Researcher: The target is glutaredoxin from Burkholderia: MSAAARFTLYGRGWCHLCDEMRDALAPVAAECSASVDYVDIDADPALVARYDEDVPVLLLDGVEVCRHRFDEARVRGALARRGA

The starting antibody Fv, numbered sequentially along its heavy (HC) and light (LC) chains, is: VH: QVQLVESGGGVVRPGRSLRLSCAASGFTLSDYYMNWVRQAPGKGLEWVAYIYPRSSNGYYRDSVKGRFTISRDDSKNTLYLQMNSLRTEDTAVYYCARGGSYRIGGRRYLYLKDVWGLGTTVTVSS VL: DIVMTQSPLSLSVTPGEPASISCRSSQSLLGHSGINYLDWYLQKPGHSPQLLIYLVSNRASGVPDRFSGSGSGTEYTLKISRVEAEDVGVYYCMQRLMKPFTFGQGTKLEIK

Computed backbone of the complex, before any changes:
Amino acid sequence: MSAAARFTLYGRGWCHLCDEMRDALAPVAAECSASVDYVDIDADPALVARYDEDVPVLLLDGVEVCRHRFDEARVRGALARRGA
Amino acid sequence: QVQLVESGGGVVRPGRSLRLSCAASGFTLSDYYMNWVRQAPGKGLEWVAYIYPRSSNGYYRDSVKGRFTISRDDSKNTLYLQMNSLRTEDTAVYYCARGGSYRIGGRRYLYLKDVWGLGTTVTVSS
Amino acid sequence: DIVMTQSPLSLSVTPGEPASISCRSSQSLLGHSGINYLDWYLQKPGHSPQLLIYLVSNRASGVPDRFSGSGSGTEYTLKISRVEAEDVGVYYCMQRLMKPFTFGQGTKLEIK
């Protein structure tokens, strides 16, 4: 089979928007057996410099799909284009 | 027995500095988000800053960013607000507030301000 | 920033009568989880604020059941079924979905 889709979710441990994004993503990732890497930006100064107050930021295979709030249409569109 | 007591307020001229203290008892301060909230005379409540549990990272409202610093001393169980370059619009009663958490359906919810101090008054005037 | 707008800003109520306070947010406070991140605080005259209701409708410890909250998305309501003299003060809604956390302007409740 082709490599499974890989989501990266940049967030922080004290962030309701981050928790809401994680919850929204979970069922979509499960449908396509995608992996989800949750990355706490406070563990890496370079990530803090890049994302800081912009978390949550959601990437699919390294490409940003949405930020702040889950955008199901963009996420599902990105997944569909990946399979093509 | 959970208590927060603020101190360090006073009357100062614009451009001066003050350091507010908030002494905590009945709980370990570093286990909680801790907040400063202010209230200008005759006005509503305005969040100022908070500090993460077990961290030096603070968040600030834009109007105080770069001038105010939130910090804590875990050995003294005390929260601080260092206020530099004070302006007349900083005149307010300053409250510290504990950021409690709770669970509903196994999910943890944060930033609840469940315990408040009595406040300390800062007046910035010429 | 999410702007919180309260209505009315002041009301006078005869003891025993109901009161209703509205709070509107400039953005939805509803998360995907179905949770609305809206709390209510009461500041009695001469006192510091106290938590009244959290997450729209959950009463804080010691808060009488004559206080109730409702709403979703961008519109929220605090109701007092029978106002008592001890209810005087300023009521604030506050959102804690998105930083910076913001309060409404306050609604002053007085007894006629």
């Amino acid at each position: 089979m082709s490599a499974a889709a890989r989501f990266t979710l940049y967030g922080r441990g004290w962030c309701h928007l981050c928790d809401e994004m994680r919850d929204a993503l979970a069922p979509v990732a499960a449908e396509c057996s995608a992996s989800v890497d949750y990355v706490d930006i406070d563990a890496d100064p370079a990530l803090v410099a890049r994302y800081d107050e912009d978390v949550p930021v959601l990437l699919l295979d390294g490409v940003e799909v949405c930020r702040h709030r889950f955008d199901e249409a963009r996420v599902r569109g990105a997944l569909a284009r990946r399979g093509a | 027995q959970v208590q927060l007591v603020e101190s360090g307020g006073g009357v100062v001229r614009p451009g001066r500095s003050l350091r507010l203290s908030c002494a905590a008892s009945g709980f370990t301060l570093s286990d909680y988000y801790m907040n400063w909230v202010r209230q200008a005379p005759g006005k509503g409540l305005e969040w100022v800053a908070y500090i993460y549990p077990r961290s030096s990272n603070g968040y600030y409202r834009d109007s105080v960013k770069g001038r105010f610093t939130i910090s804590r001393d875990d050995s003294k169980n005390t929260l601080y607000l260092q206020m530099n370059s004070l302006r007349t619009e900083d005149t307010a009663v300053y409250y510290c507030a504990r950021g409690g958490s709770y669970r509903i359906g196994g999910r943890r919810y944060l930033y609840l301000k469940d315990v408040w101090g009595l406040g300390t008054t800062v007046t910035v005037s010429s | 920033d999410i702007v919180m707008t309260q209505s009315p800003l002041s009301l006078s109520v005869t003891p025993g009568e109901p009161a209703s306070i509205s709070c509107r947010s400039s953005q939805s406070l509803l998360g995907h989880s179905g949770i609305n991140y809206l709390d209510w605080y009461l500041q009695k005259p001469g006192h510091s604020p106290q938590l009244l209701i959290y997450l729209v409708s959950n009463r804080a410890s010691g808060v009488p059941d004559r206080f109730s909250g409702s709403g979703s998305g961008t519109e929220y309501t605090l109701k007092i079924s029978r106002v008592e003299a001890e209810d005087v003060g300023v009521y604030y809604c506050m959102q804690r979905l998105m930083k910076p956390f913001t309060f409404g302007q306050g609604t002053k409740l007085e007894i006629k």

Modeller: All structures and binding outcomes here are computational estimates, not measurements.

Researcher: HC Arg108 grazes target His16, while HC Tyr111 rests against target Trp14 and His16 and hydrogen-bonds to the Trp14 backbone. Do HC Arg108His and Tyr111Met strengthen binding?

Modeller: No, predicted binding gets weaker, so the starting design stays the parent. No reliable pose emerges to show which substitution is responsible.

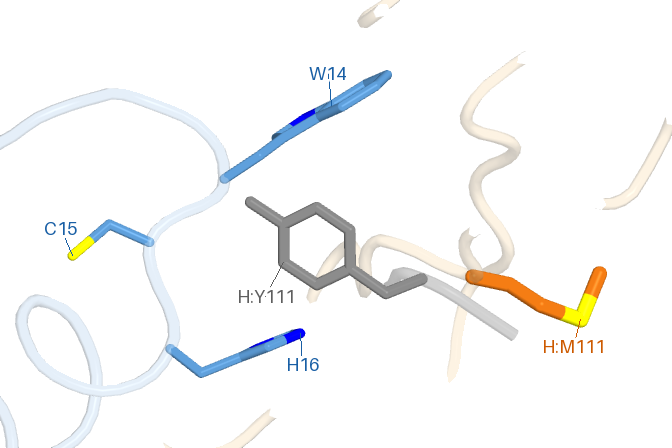
HC Tyr111Met beside target Trp14, Cys15 and His16, with the old side chain gray, the new orange and the target's residues blue. Dashes in these pictures mark polar contacts in a single prediction; only those that persist from model to model count as bonds in the text.

Researcher: HC Pro53 leans on target Trp14, and HC Arg107 forms a salt bridge with target Asp23. Would HC Pro53Leu and Arg107Lys be worth keeping?

Modeller: No, computed binding declines. The geometry is uncertain, but losing proline may loosen the loop, and lysine, though still positive, may reach Asp23 less well.

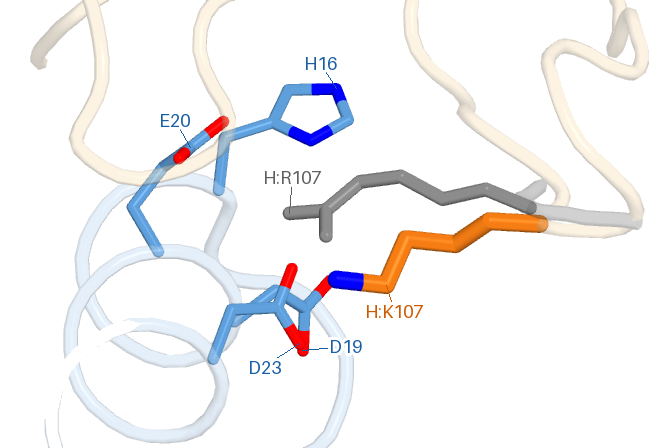
HC Arg107Lys, overlaid on the parent's pose, near target Asp19, Glu20 and Asp23.

Researcher: HC Tyr52 contacts target Trp14. LC Gly31 skims target Glu20, while LC His32 makes a backbone hydrogen bond with it and touches target Ala24. Could HC Tyr52Arg with LC Gly31Asp and His32Arg give a tighter hold?

Modeller: No, a looser hold is predicted, with no dependable pose. An aspartate near Glu20 might be repelled, though nothing isolates that effect.

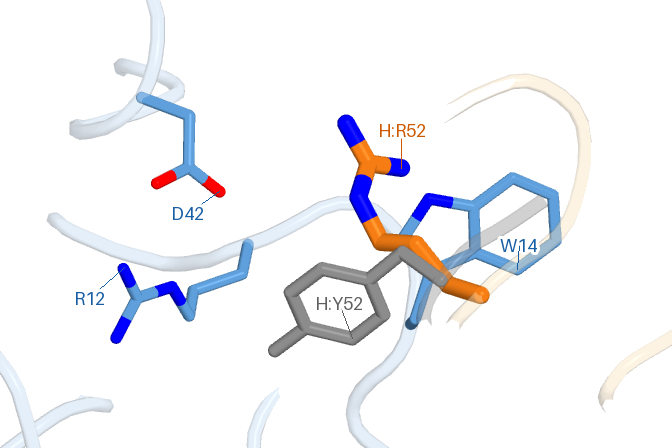
HC Tyr52Arg, overlaid on the parent's pose, near target Arg12, Trp14 and Asp42.

Researcher: HC Tyr111 lies against target Trp14 and His16, LC Ser28 has a backbone hydrogen bond with target Arg69, and LC Arg96 hardly reaches His16. What are HC Tyr111Val, LC Ser28Asp and LC Arg96Asp likely to do?

Modeller: They greatly enhance predicted binding, and this candidate becomes the parent. LC Asp96 nestles against His16 and hydrogen-bonds to it, while LC Asp28 keeps the backbone bond. HC Val111 only brushes Trp14, but HC Leu112 now meets that ring. A carboxylate plausibly suits histidine better than arginine does, although the three substitutions share the credit.

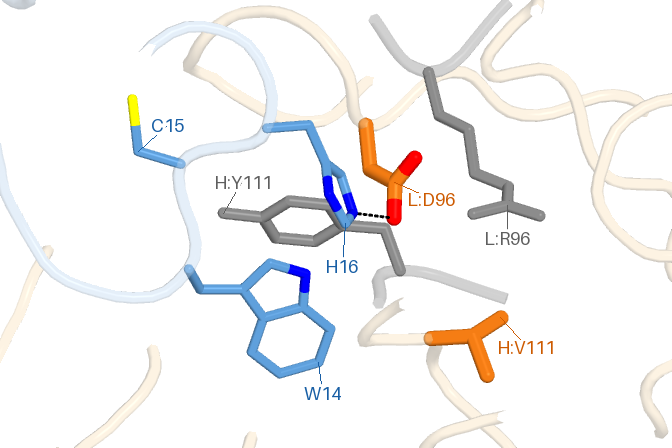
HC Tyr111Val and LC Arg96Asp beside target Trp14, Cys15 and His16.

Researcher: Besides those contacts of HC Val111 and Leu112 with target Trp14, LC Ser33 hydrogen-bonds to target Glu20 through backbone and side chain. Do HC Val111Ile, HC Leu112Ile and LC Ser33Gly strengthen binding?

Modeller: No, modelled binding gets much weaker, and the placement is unclear. Glycine removes the hydroxyl that serves Glu20, though the isoleucines could also disturb their loop.

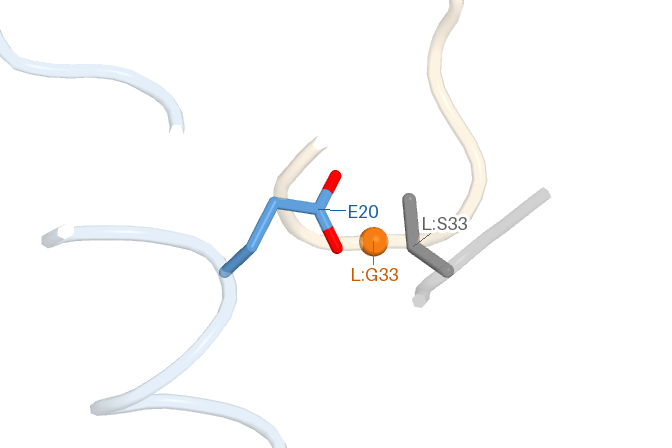
LC Ser33Gly, overlaid on the parent's pose, near target Glu20.

Researcher: LC Tyr37, like LC Ser33, hydrogen-bonds to target Glu20, and it lies against that residue and target His16. Would LC Ser33Asp and Tyr37Gly be worth adopting?

Modeller: No, predicted binding declines sharply. Without a trustworthy pose, I can only infer that Glu20 suffers from losing hydroxyl partners and gaining a negative neighbour.

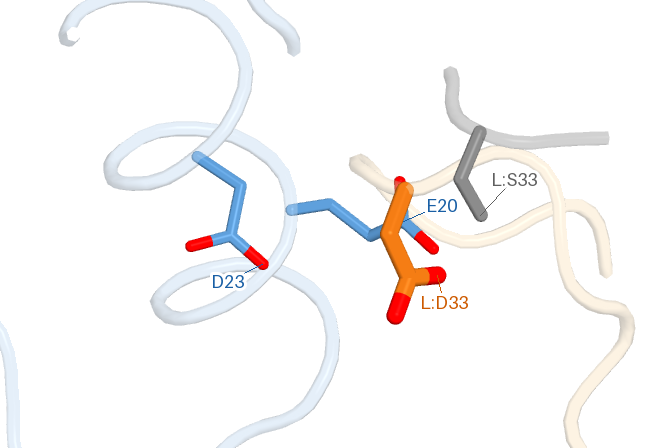
LC Ser33Asp, overlaid on the parent's pose, near target Glu20 and Asp23.

Researcher: HC Val111 brushes target Trp14, and HC Leu112 sits against it. Could HC Val111Tyr and Leu112Gly tighten the hold?

Modeller: Yes, a tighter hold is predicted, and both carry forward. The restored tyrosine has no stable target contact, and the glycine scarcely reaches Trp14. Elsewhere, HC Tyr109 gains a hydrogen bond to target Asp23, and HC Arg107 meets target Arg22 despite their like charges. HC Leu110 loses its backbone bond to target His16, while HC Tyr59 and LC Met98 stop packing against target Glu53 and Leu17, respectively. Glycine may let the loop resettle, but these mixed changes don't clearly explain the gain.

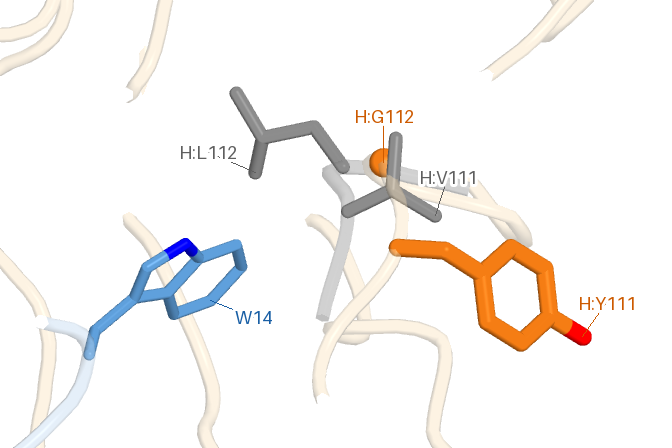
HC Val111Tyr and Leu112Gly beside target Trp14.

Researcher: HC Leu110 touches target Trp14, LC Ile35 grazes target Glu20, and LC Lys99 hydrogen-bonds to the target backbone at Gly13 and Trp14. What are HC Leu110Arg, LC Ile35Phe and LC Lys99Arg likely to do?

Modeller: They are predicted to diminish binding greatly. The new contacts are unresolved, but the larger side chains may fit poorly, and arginine need not reproduce lysine's bonds.

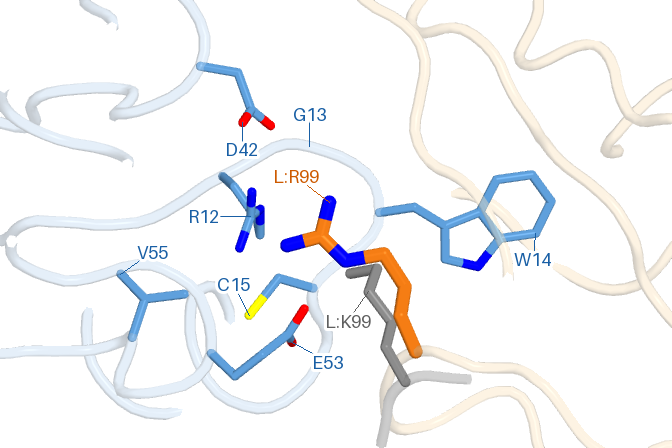
LC Lys99Arg, overlaid on the parent's pose, near target Arg12, Gly13 and Trp14.

Researcher: HC Lys113 skims target Trp14, while LC His32 touches target Ala24 and has its backbone bond with target Glu20. Do HC Lys113Met and LC His32Phe strengthen binding?

Modeller: Yes, computed binding strengthens, making this the parent. LC Phe32 keeps the backbone bond and settles against target Glu20, Met21, Arg69 and Phe70, while HC Met113 remains marginal. LC Ser33 and Lys99 add packing against Glu20 and Trp14, respectively, and HC Tyr59 loses a hydrogen bond to target Glu53. Phenylalanine covering a partly hydrophobic patch is a plausible reason, though neither substitution appears alone.

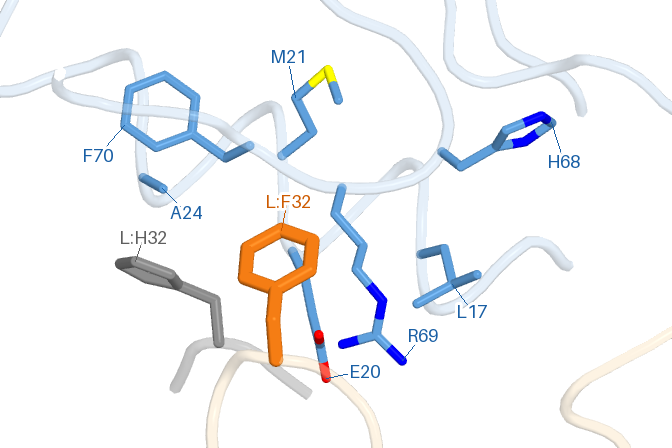
LC His32Phe beside target Glu20, Met21, Arg69 and Phe70.

Researcher: HC Tyr33 covers target Gly13 and Trp14 and bonds to the latter's backbone. HC Asn35 also touches Trp14, and HC Tyr109 hydrogen-bonds to target Asp23. Would HC Tyr33Arg, Asn35Phe and Tyr109Phe be worth keeping?

Modeller: No, expected binding falls steeply, leaving no credible pose. The first two may spoil the fit around Trp14, and the third removes the hydroxyl that Asp23 uses.

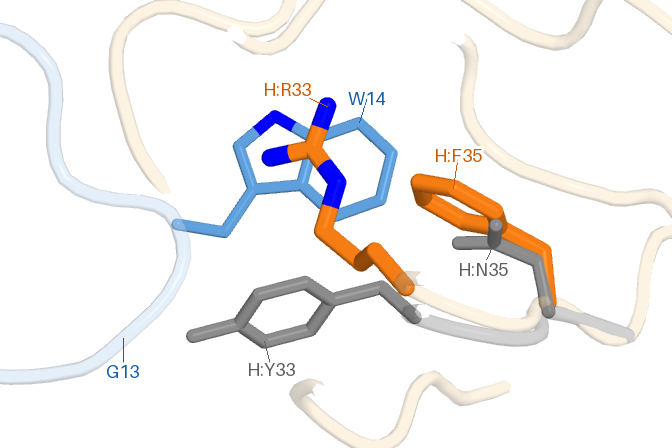
HC Tyr33Arg and Asn35Phe, overlaid on the parent's pose, near target Gly13 and Trp14.

Researcher: LC Leu30 brushes target Arg69, LC Ser33 and Tyr37 hydrogen-bond to target Glu20, and that tyrosine also contacts target His16. Could LC Leu30Gln, Ser33His and Tyr37Val give a tighter hold?

Modeller: No, the modelled hold is far looser. The arrangement is uncertain, but removing the hydroxyls around Glu20 is again a likely cost.

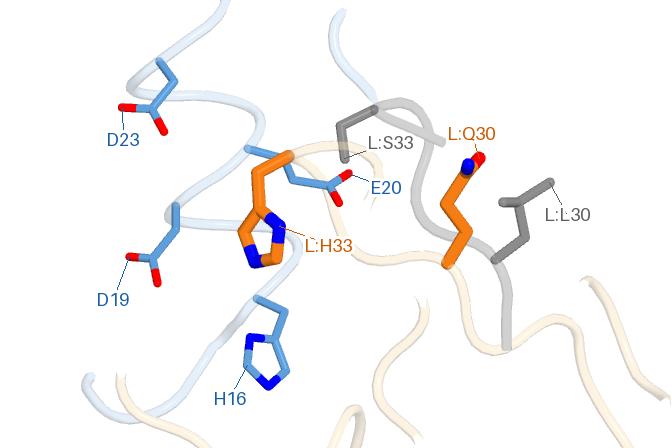
LC Ser33His and Leu30Gln, overlaid on the parent's pose, with target His16, Asp19, Glu20 and Asp23.

Researcher: HC Tyr52 now fits against target Gly13, Asp40 and Asp42, hydrogen-bonding to the glycine's backbone and both acids. HC Tyr109 bonds to target Asp23. What are HC Tyr52Arg and Tyr109Phe likely to do?

Modeller: They diminish predicted binding. HC Arg52 still touches Gly13 and forms a salt bridge with Asp40, but loses Asp42 and the backbone bond. HC Phe109 has no lasting contact, and HC Arg107 no longer rests on target Arg22. The salt bridge apparently cannot repay what the tyrosines provide.

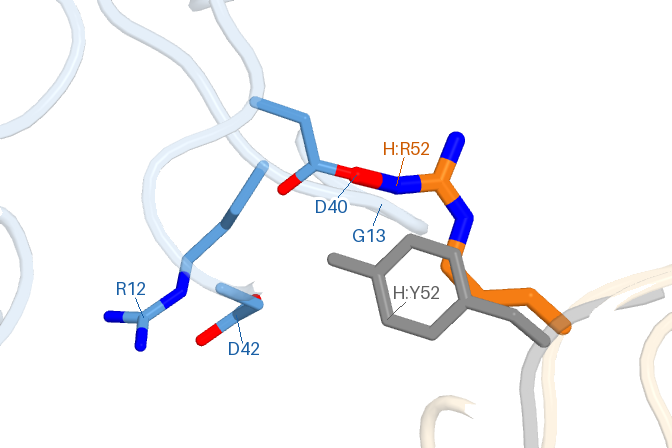
HC Tyr52Arg beside target Gly13, Asp40 and Asp42.

Researcher: HC Tyr52 has that same network, and LC Lys99 bonds to the target backbone at Gly13 and Trp14. Do HC Tyr52Gln and LC Lys99Thr strengthen binding?

Modeller: No, computed binding gets much weaker. HC Gln52 retains only a hydrogen bond to target Asp40, and LC Thr99 just grazes target Arg12 and Trp14. Nearby backbone bonds rearrange, HC Asn35 and Tyr109 lose packing, and HC Asp62 approaches the like-charged target Glu53. The shorter side chains probably cannot span the original contacts.

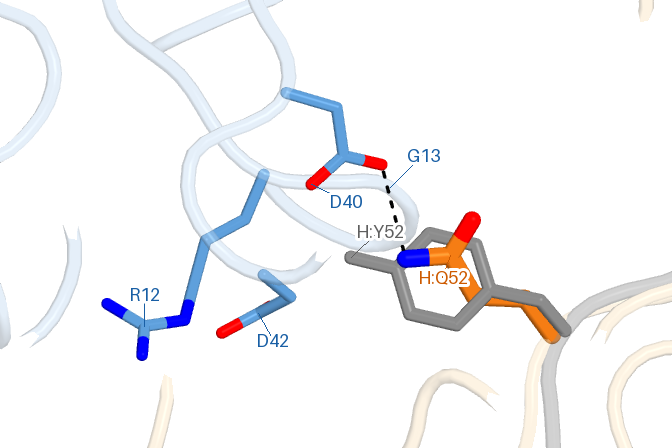
HC Tyr52Gln beside target Gly13, Asp40 and Asp42.

Researcher: HC Tyr109 hydrogen-bonds to target Asp23, and LC Asp96 to target Trp14 and His16. Would HC Tyr109Asp and LC Asp96Trp be worth adopting?

Modeller: No, predicted binding declines severely, with no settled pose. The new aspartate may repel Asp23, while tryptophan puts bulk where a small hydrogen-bond acceptor seems to fit.

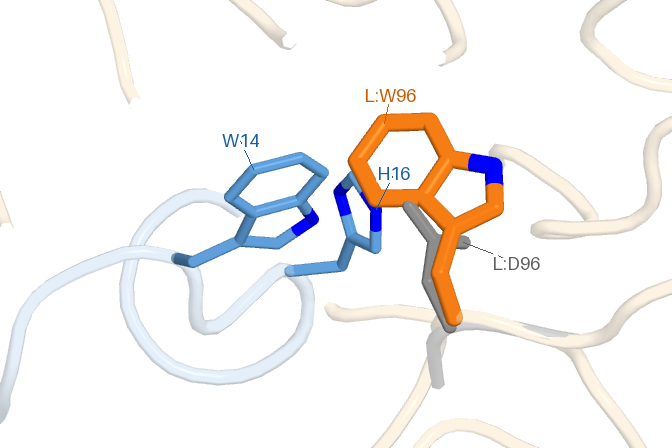
LC Asp96Trp, overlaid on the parent's pose, near target Trp14 and His16.

Researcher: HC Tyr33 lies over target Gly13 and Trp14, HC Tyr59 leans on target Arg12, and LC Ser33 hydrogen-bonds to target Glu20. Could HC Tyr33Ser, HC Tyr59Phe and LC Ser33Gln tighten the hold?

Modeller: No, a much looser hold is expected, and the pose is doubtful. Serine probably leaves Trp14 less covered, and glutamine may be too long for the place beside Glu20.

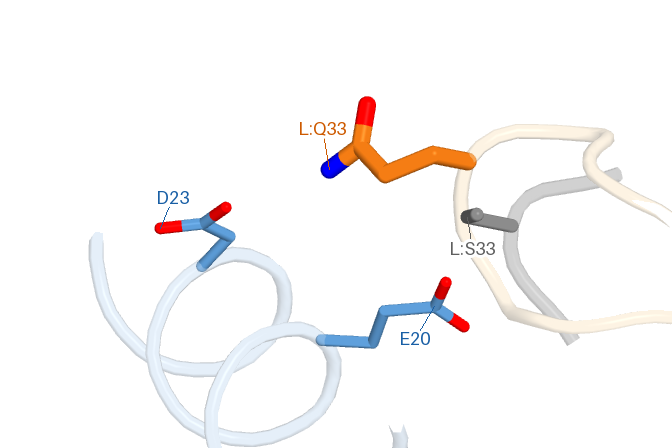
LC Ser33Gln beside target Glu20 and Asp23.

Researcher: HC Arg107 pairs with target Asp23 and lies along target Arg22, while LC Leu97 contacts target Leu17. What are HC Arg107Asn and LC Leu97Asp likely to do?

Modeller: They greatly diminish predicted binding. The contacts can't be placed reliably, but losing a salt bridge and setting a charge against leucine could both hurt.

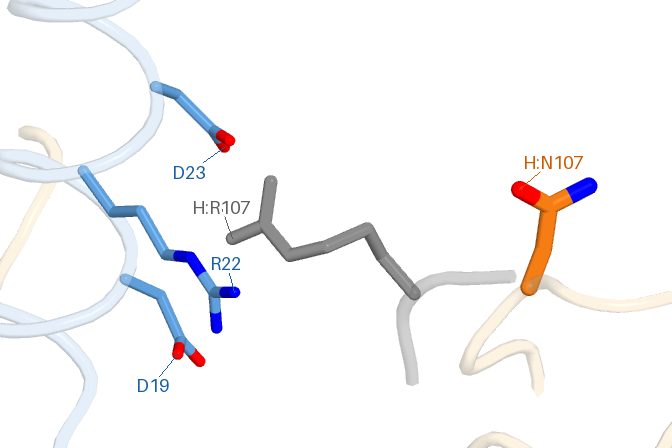
HC Arg107Asn, overlaid on the parent's pose, near target Asp19, Arg22 and Asp23.

Researcher: Which candidate ranks best overall?

Modeller: The one carrying HC Leu112Gly and Lys113Met with LC Ser28Asp, His32Phe and Arg96Asp, and with HC Tyr111 restored. It has a confidently modelled interface and far better predicted binding than the start: VH: QVQLVESGGGVVRPGRSLRLSCAASGFTLSDYYMNWVRQAPGKGLEWVAYIYPRSSNGYYRDSVKGRFTISRDDSKNTLYLQMNSLRTEDTAVYYCARGGSYRIGGRRYLYGMDVWGLGTTVTVSS VL: DIVMTQSPLSLSVTPGEPASISCRSSQDLLGFSGINYLDWYLQKPGHSPQLLIYLVSNRASGVPDRFSGSGSGTEYTLKISRVEAEDVGVYYCMQDLMKPFTFGQGTKLEIK

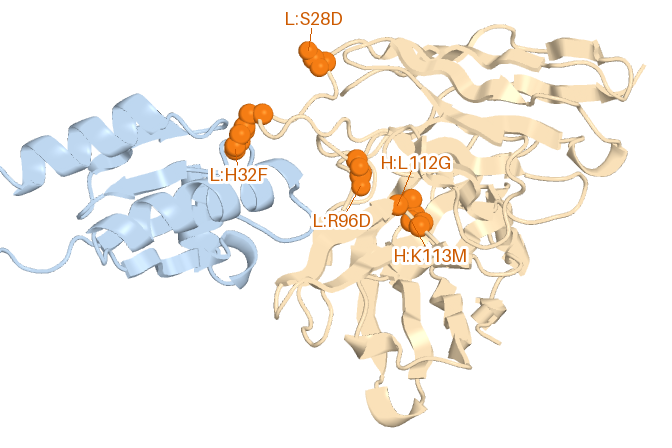
The whole final complex, with the target pale blue, the binder pale orange and the side chains that differ from the start as orange spheres.

Researcher: What does this target want from a binder?

Modeller: The predictions favour surrounding target Trp14 with HC Tyr33, Asn35, Tyr50 and Leu110 and LC Phe101, while LC Lys99 bonds to that loop's backbone. They favour a small acid, LC Asp96, beside target His16, and nonpolar side chains on the hydrophobic patches: LC Leu97 on target Leu17, and LC Phe32 on target Met21 and Phe70. The target's acids seem to prefer hydroxyls: LC Ser33 and Tyr37 for Glu20, HC Tyr52 for Asp40 and Asp42, and HC Tyr109 for Asp23, which also pairs with HC Arg107.

They disfavour removing those hydroxyls, putting negative charge beside the target's acids or Leu17, and crowding Trp14. Because every candidate combines substitutions, each single-position preference remains an inference.